A helical surface lined with glutamates and lysines poses an awkward chemical problem. Its charged groups are comfortable in water, and a binder has to repay the cost of covering them while finding purchase on the side-chain stems and scattered nonpolar residues between them. The surface here belonged to prefoldin subunit 2 from Rhodotorula, and the binder was a nanobody. All structures and outcomes below came from prediction, and none was measured in the laboratory.

Target sequence: MSSGKSKALTEQEIGVQVRQRQSELQSLVQKLTDLERDAEEHALVLETLQEASKTEPDRKCFRLVGGVLVERTVKDVAPQLESQFEQIKSLLETLTSQYKTKEASFAQWQRDNNVVIRQR

Starting nanobody: QVQLVESGGGSVQAGGSLRLSCAASGKTSDLKIMGWFRQAPGKEREGVAALRTGRGRTYYADSVKGRFTVSLDNAKNTVYLQMNSLKPEDTALYYCAALLLRYAPKLKPEFYDYWGQGTQVTVSA

Predicted complex (target, then binder):
Amino acid sequence: MSSGKSKALTEQEIGVQVRQRQSELQSLVQKLTDLERDAEEHALVLETLQEASKTEPDRKCFRLVGGVLVERTVKDVAPQLESQFEQIKSLLETLTSQYKTKEASFAQWQRDNNVVIRQR
Amino acid sequence: QVQLVESGGGSVQAGGSLRLSCAASGKTSDLKIMGWFRQAPGKEREGVAALRTGRGRTYYADSVKGRFTVSLDNAKNTVYLQMNSLKPEDTALYYCAALLLRYAPKLKPEFYDYWGQGTQVTVSA
């Protein structure tokens, strides 16, 4: 489709690319922010459940499933939350890798096009 | 740019303690997370402990929880790793590292932006 040699970008085209690339990075930062909060919340709950599992494994607790509170025991809920926590950690790794890749790509694009973004 | 310099490594018998220091210099206000990593011969570098610079929240590998403590002295721009109840499997080259992104996995070395040269910790049986 396009050749391996590109024309110099206009100021308009540079502006569009800067906004688009910055928006993509901001979107990933927001996802990372939300996911980090979820991970911290899960870690706190897991510490509590793991302690309770040692002393009161049959103690009743409630879990929100599809907007409905379901009665469970500590021993039943702890493995489910551990699995969710591992999923959150895995997604954090994936999104962080995507962020680092896009950040590096943006930096290279800036060098290739002699773009300097000033901060106040 | 940021420079990280570790110190405090050495040899100790099992059950002993060591305190590692990592002095940061340069544009330290940009650092969001500081972490400790280690690499034993023939093994991959692994996360040990990390700390958020602003809030002081700490993170630990399961293998060191309860034995190691990470802390920060903001006035000196120095992060510490207090290592207690040391075991031979803790023998490794210990690295200080710093991360510019606040919301990233804290104990994954591939995401860290700055690294020190390392300080050796040897724990004999």
């Amino acid at each position: 489709m396009s050749s391996g040699k590109s024309k110099a970008l206009t100021e308009q085209e540079i502006g569009v690319q800067v906004r688009q690339r910055q928006s993509e990075l901001q979107s990933l930062v927001q996802k990372l922010t939300d996911l980090e909060r979820d991970a911290e919340e899960h870690a706190l709950v897991l510490e509590t459940l793991q302690e309770a599992s040692k002393t009161e494994p049959d103690r009743k607790c409630f879990r929100l499933v599809g907007g409905v509170l379901v009665e469970r025991t500590v021993k039943d809920v702890a493995p489910q939350l551990e699995s969710q926590f591992e999923q959150i950690k895995s997604l954090l790794e994936t999104l962080t890798s995507q962020y680092k890749t896009k950040e590096a790509s943006f930096a290279q694009w800036q060098r290739d096009n002699n773009v300097v973004i000033r901060q106040r | 740019q940021v420079q990280l310099v570790e110190s405090g490594g050495g040899s100790v018998q099992a059950g002993g303690s060591l305190r590692l220091s990592c002095a940061a210099s340069g544009k330290t206000s940009d650092l969001k997370i500081m972490g400790w990593f280690r690499q034993a011969p023939g093994k991959e570098r692994e996360g040990v402990a990390a700390l958020r610079t602003g809030r002081g929240r700490t993170y630990y590998a399961d293998s060191v929880k309860g034995r190691f403590t990470v802390s920060l002295d903001n006035a000196k721009n120095t992060v510490y790793l207090q290592m207690n109840s040391l075991k031979p499997e803790d023998t490794a080259l210990y690295y200080c590292a710093a991360l510019l992104l606040r919301y990233a996995p804290k104990l994954k070395p591939e995401f860290y932006d700055y690294w020190g040269q390392g300080t050796q910790v040897t724990v004999s049986a």

Residues are numbered sequentially along each chain, without an antibody numbering scheme. At the start, the binder's CDR2 met target E36 and E40 through R52, and E40 through Y59. Its CDR3 reached across the site, from target L32, T33 and E36 on one helix to the stretch between L92 and K100 on another.

With F111Y, in CDR3, the modelled interface deteriorated. The phenylalanine had rested against target E93, T96 and S97, with its backbone hydrogen-bonded to K100. Tyrosine adds only a hydroxyl, which may have been hard to accommodate there, but the variant could not be placed reliably.

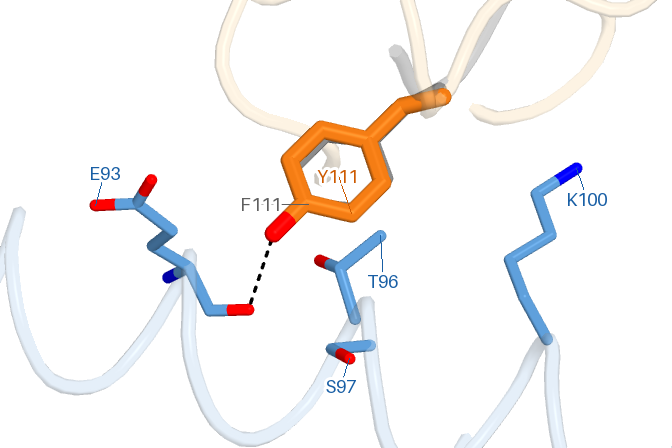
F111Y beside target E93, T96, S97 and K100, with the old side chain gray, the new one orange and target residues blue. Dashes in these pictures mark polar contacts in a single prediction; the text follows the consensus of the predictions, so the two can differ.

D113N, also in CDR3, gave a far poorer predicted binder. The aspartate had formed a salt bridge with target K100, and no dependable binding mode emerged without it. Since asparagine is nearly the same shape but neutral, the charge was probably what mattered.

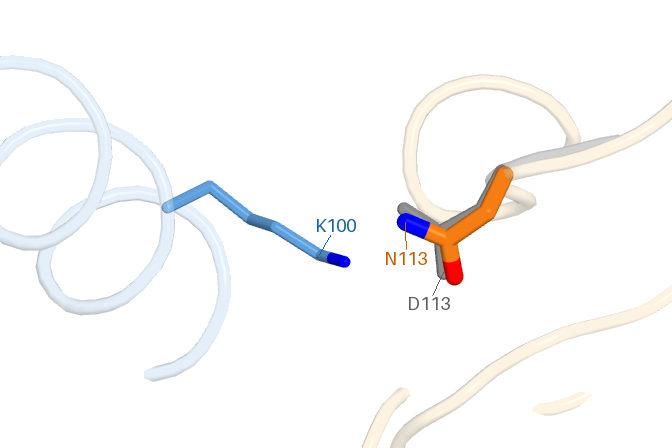
D113N near target K100, laid onto the earlier pose.

The CDR3 pair A104R and P105F underperformed badly in silico. A104 had only grazed target E36 and T96, while P105 sat against L92, E93 and T96. The position of the new binder was uncertain. Added bulk or loss of proline's backbone constraint could have been responsible.

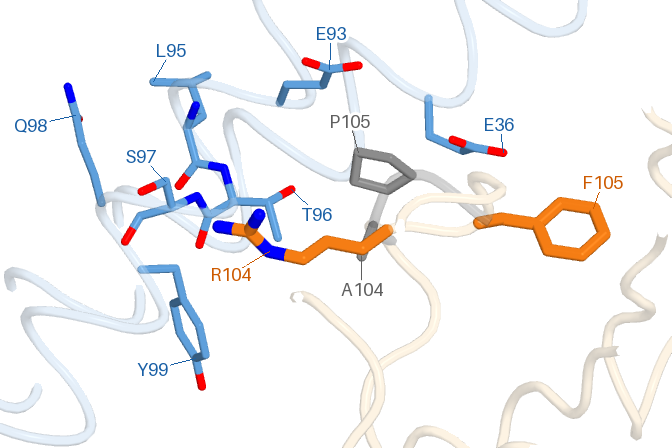
A104R and P105F on the earlier pose, near target E36, E93, T96 and Y99.

With Y103F, in CDR3, the modelled interface improved, and this variant became the current lead. The ring stayed against target L32 and E36 but left T33. Elsewhere, binder L101 gained contact with target K100, and binder P105 lost L92. The hydroxyl seemed dispensable in this arrangement, although the contacts did not clearly explain the gain.

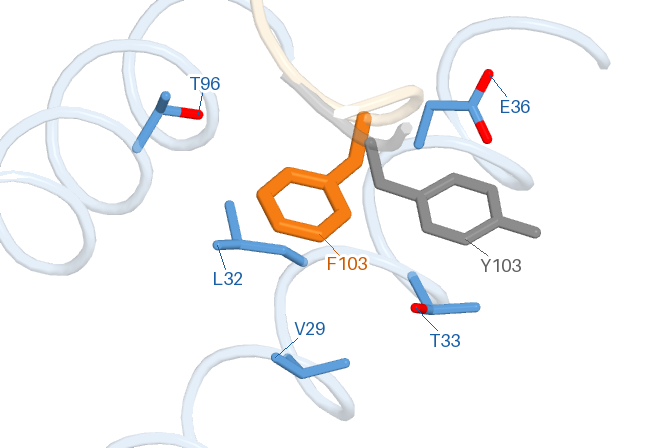
Y103F among target L32, T33 and E36.

F111Y, now made alongside F103, was far inferior by the score. The phenylalanine had still been lying against target E93, T96 and S97, and again the tyrosine variant had no trustworthy placement. A penalty in both backgrounds suggested that this spot suited an unsubstituted ring.

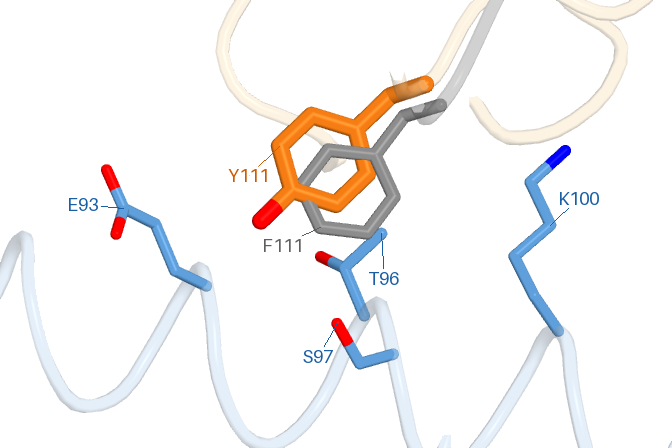
F111Y next to target E93, T96, S97 and K100.

Combining R57L in CDR2 with F111S was computed to be strongly unfavorable. In the current lead, R57 formed a salt bridge with target E40, and F111 covered E93, T96 and S97. Leucine removed the charge and serine the ring, and the resulting complex was too uncertain to apportion blame.

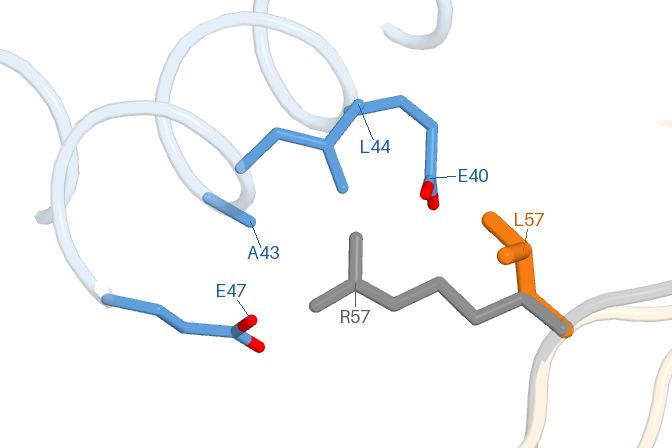
R57L on the earlier pose, near target E40, A43, L44 and E47.

F103Y together with A104L outperformed the current lead by a wide margin in silico and replaced it. The binder shifted on the target. Where alanine had just brushed T96, L104 lay against target L92, E93 and T96. The ring at 103 left L32, kept E36 and reached A39, E40, A43, F85 and K89, spanning both helices. Binder L101 now met target L32 and E36, and the backbone of R102 hydrogen-bonded to E36. CDR2 gave up the salt bridges from R52 to E36 and R57 to E40, along with the hydrogen bond from Y59 to E40.

Because F103Y restored the original tyrosine, this variant differed from the start only by A104L, which isolated leucine as the source of its large predicted advantage over that design. Leucine plausibly filled space that alanine left empty, favoring a pose with CDR3 seated between the helices. Whether tyrosine was better than phenylalanine in this pose went untested.

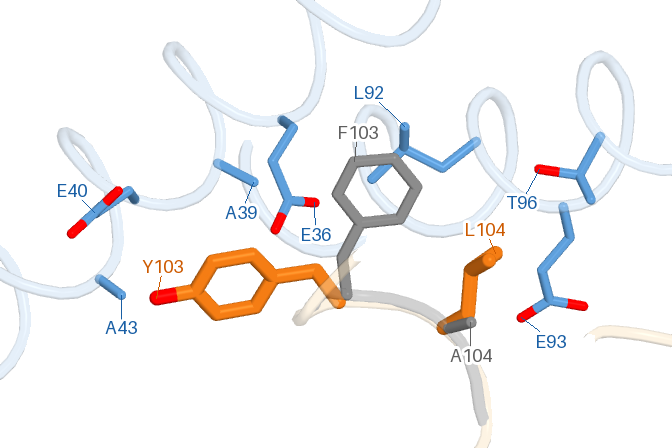
F103Y and A104L with the old binder laid onto the new pose, near target E36, A39, E40, A43, L92, E93 and T96.

The modelled interface deteriorated sharply with R102L and L104P. R102 had paired with target E40 and hydrogen-bonded to E36 through its backbone, whereas leucine only skimmed E36. Proline at 104 kept T96 but lost L92 and E93. The pose moved again: binder L101 left L32 and E36, Y103 traded E36 for L32, and R57 recovered its salt bridge to E40 and touched L44. Those gains evidently did not compensate for the disturbance to CDR3.

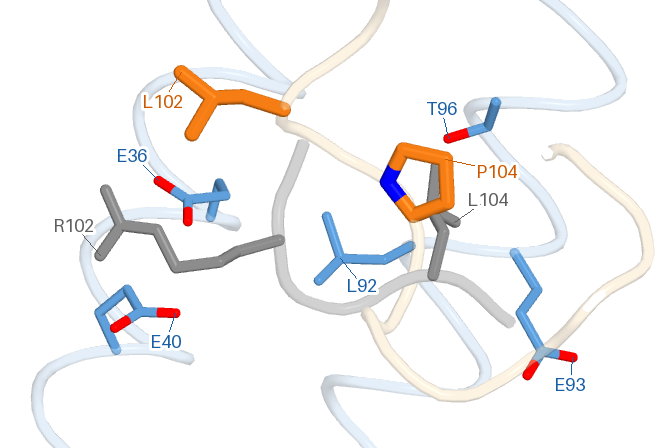
R102L and L104P with target E36, E40, L92, E93 and T96.

L104P paired with P105M was also a much poorer predicted binder. L104 had covered target L92, E93 and T96, and P105 had touched E93. No convincing complex was obtained. Moving the proline one place earlier both removed the leucine and changed where the loop was constrained, and either might have hurt.

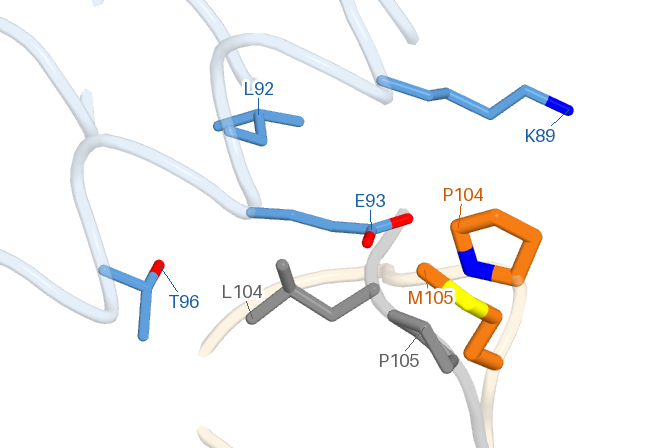
L104P and P105M on the earlier pose, beside target K89, L92, E93 and T96.

The CDR3 substitutions L101A and Y112S were together computed to be very unfavorable. L101 had leaned on target L32 and E36, while Y112 hydrogen-bonded to K100 through its backbone. Both side chains became much smaller and the placement grew unreliable, so their separate effects could not be read.

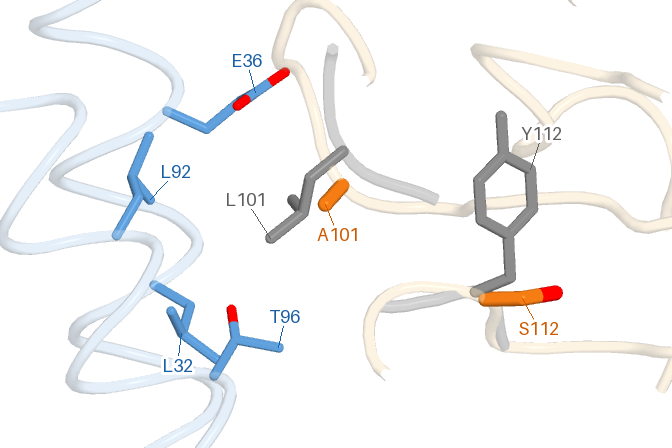
L101A and Y112S on the earlier pose, with target L32, E36, L92 and T96.

L104I proved inferior by the score. Isoleucine retained target E93 and T96 but lost L92, and binder L101 lost its contact with target L32. The two isomers are similarly hydrophobic, so shape was the likely cause: isoleucine branches closer to the backbone and apparently could not reach L92 as leucine did.

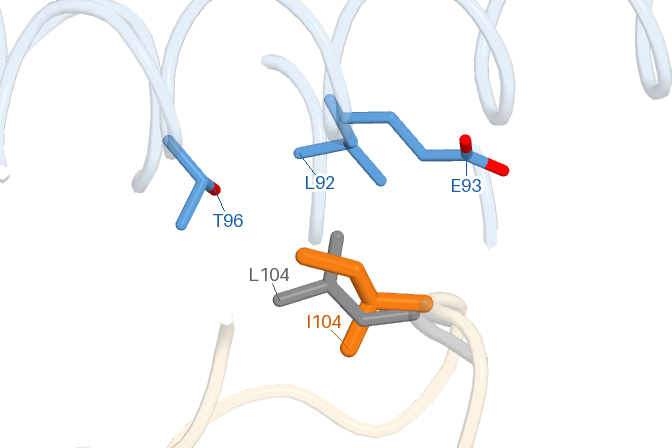
L104I against target L92, E93 and T96.

With Y103N and P105Y, the design fell far below the current lead in silico. Y103 had occupied the patch formed by target E36, A39, E40, A43, F85 and K89, with P105 beside E93. The binding mode became uncertain. A small amide could hardly cover that patch, though the bulky replacement for proline may also have contributed.

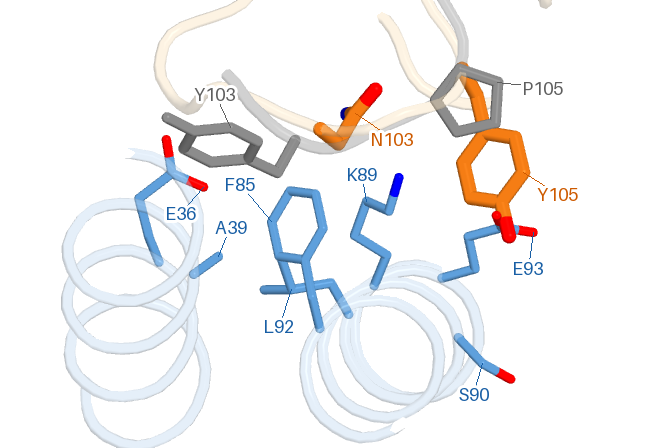
Y103N and P105Y on the earlier pose, near target E36, A39, F85, K89 and E93.

Y103W with F111G made a far poorer predicted binder. This enlarged the ring that had sat between target A39, A43 and F85, and removed the one covering E93 and T96. With no reliable structure and both changes present, the result said little about tryptophan itself.

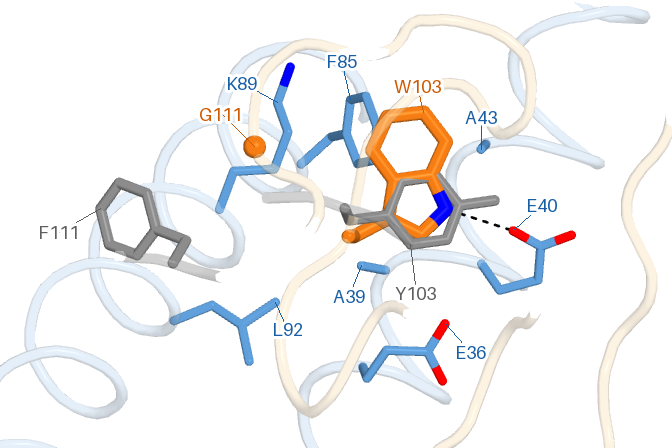
Y103W and F111G, with target E36, A39, E40, A43, F85 and K89.

F111R on its own was strongly unfavorable by computation. Phenylalanine had contacted target E93 and T96. Arginine might in principle pair with that glutamate, but no well-defined complex appeared. As with tyrosine, the inference was that a nonpolar ring suited the threonine and the glutamate's stem better than a side chain with a polar tip.

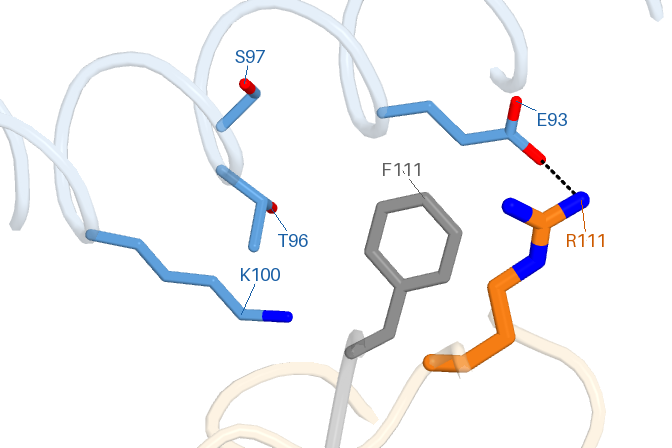
F111R beside target E93, T96, S97 and K100.

Y112R caused a large deterioration in the modelled interface and left the binder's position in doubt. The tyrosine's link to target K100 had been a backbone hydrogen bond, which arginine could also make, so the contacts did not explain the loss. Perhaps the ring helped support the loop.

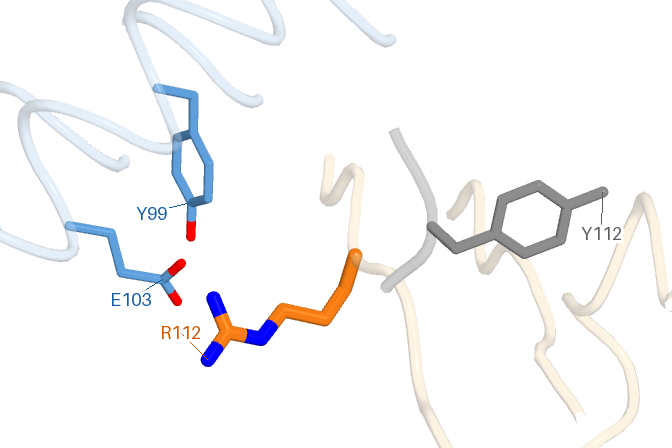
Y112R on the earlier pose, near target Y99 and E103.

Y103Q underperformed heavily in silico. Glutamine still touched target E36, A39, E40 and F85, and even added a backbone hydrogen bond to E36, but it lost A43 and K89. A flexible amide apparently could not replace the reach and broad surface of the ring.

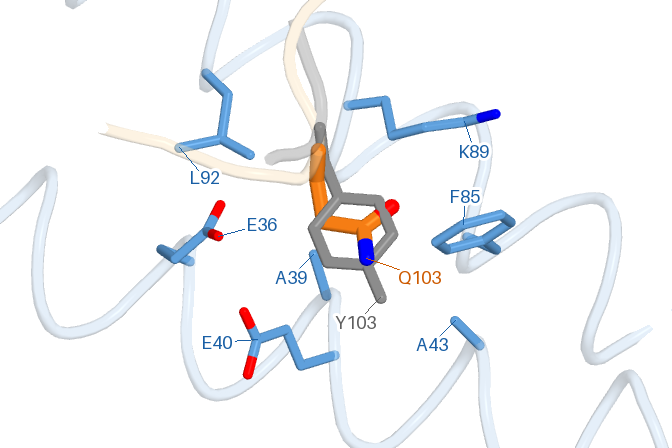
Y103Q among target E36, A39, E40, A43, F85 and K89.

L101Q was far inferior by the score. Leucine had rested against target L32 and E36, and the glutamine variant could not be positioned with confidence. Given their similar size, the position probably needed nonpolar character, consistent with the earlier variant containing alanine, which offered little nonpolar surface.

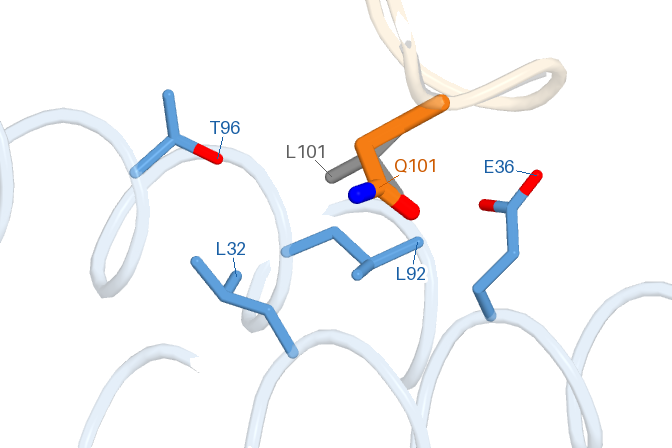
L101Q on the earlier pose, near target L32, E36, L92 and T96.

R102Q left the modelled interface essentially unchanged, and the current lead was kept. The backbone hydrogen bond to target E36 survived, while a neutral hydrogen bond to E40 replaced the salt bridge. A polar partner for E40 seemed sufficient, even without a positive charge.

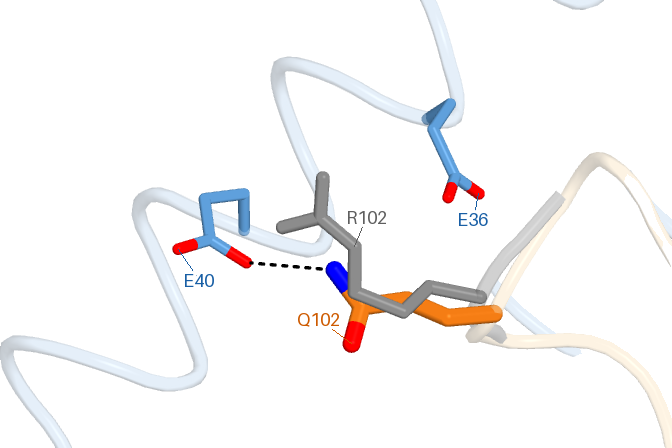
R102Q facing target E36 and E40.

The best design overall was the starting nanobody with the single substitution A104L. It was a far better predicted binder than the start, although confidence in its modelled interface was only moderate.

Final nanobody: QVQLVESGGGSVQAGGSLRLSCAASGKTSDLKIMGWFRQAPGKEREGVAALRTGRGRTYYADSVKGRFTVSLDNAKNTVYLQMNSLKPEDTALYYCAALLLRYLPKLKPEFYDYWGQGTQVTVSA

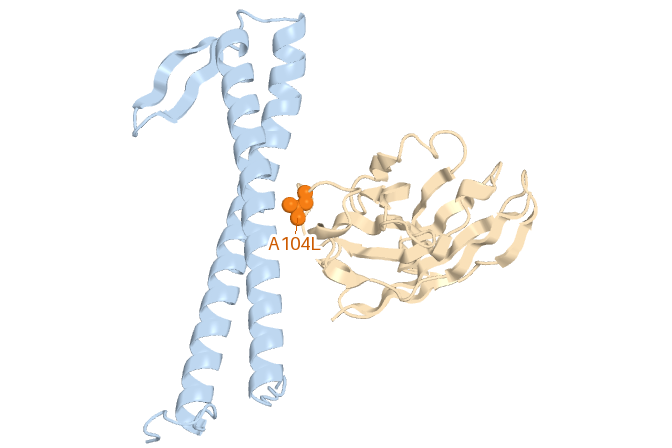
The final complex, with the target pale blue, the binder pale orange and the changed side chain, L104, as orange spheres.

For this target, the predictions favored an interface carried by CDR3, with hydrophobic side chains laid across both helices. They favored leucine at binder position 104 against target L92, E93 and T96, an aromatic ring at 103 (tyrosine in the best pose) reaching from A39 and A43 to F85 and K89, leucine at 101 against L32 and E36, and phenylalanine at 111 over E93 and T96. Among the polar contacts, target K100 was best served by a negative charge at 113, judging from the starting pose, while E40 accepted either arginine or glutamine at 102.

The changes to avoid, by the same predictions, were polar replacements at 101, 103 or 111, isoleucine at 104, and arginine in place of Y112. Proline at 104 and the removal of P105 also looked unpromising, but were only tried alongside other substitutions. On this charged surface, well-shaped nonpolar contact appeared to be worth more than keeping the salt bridges from CDR2.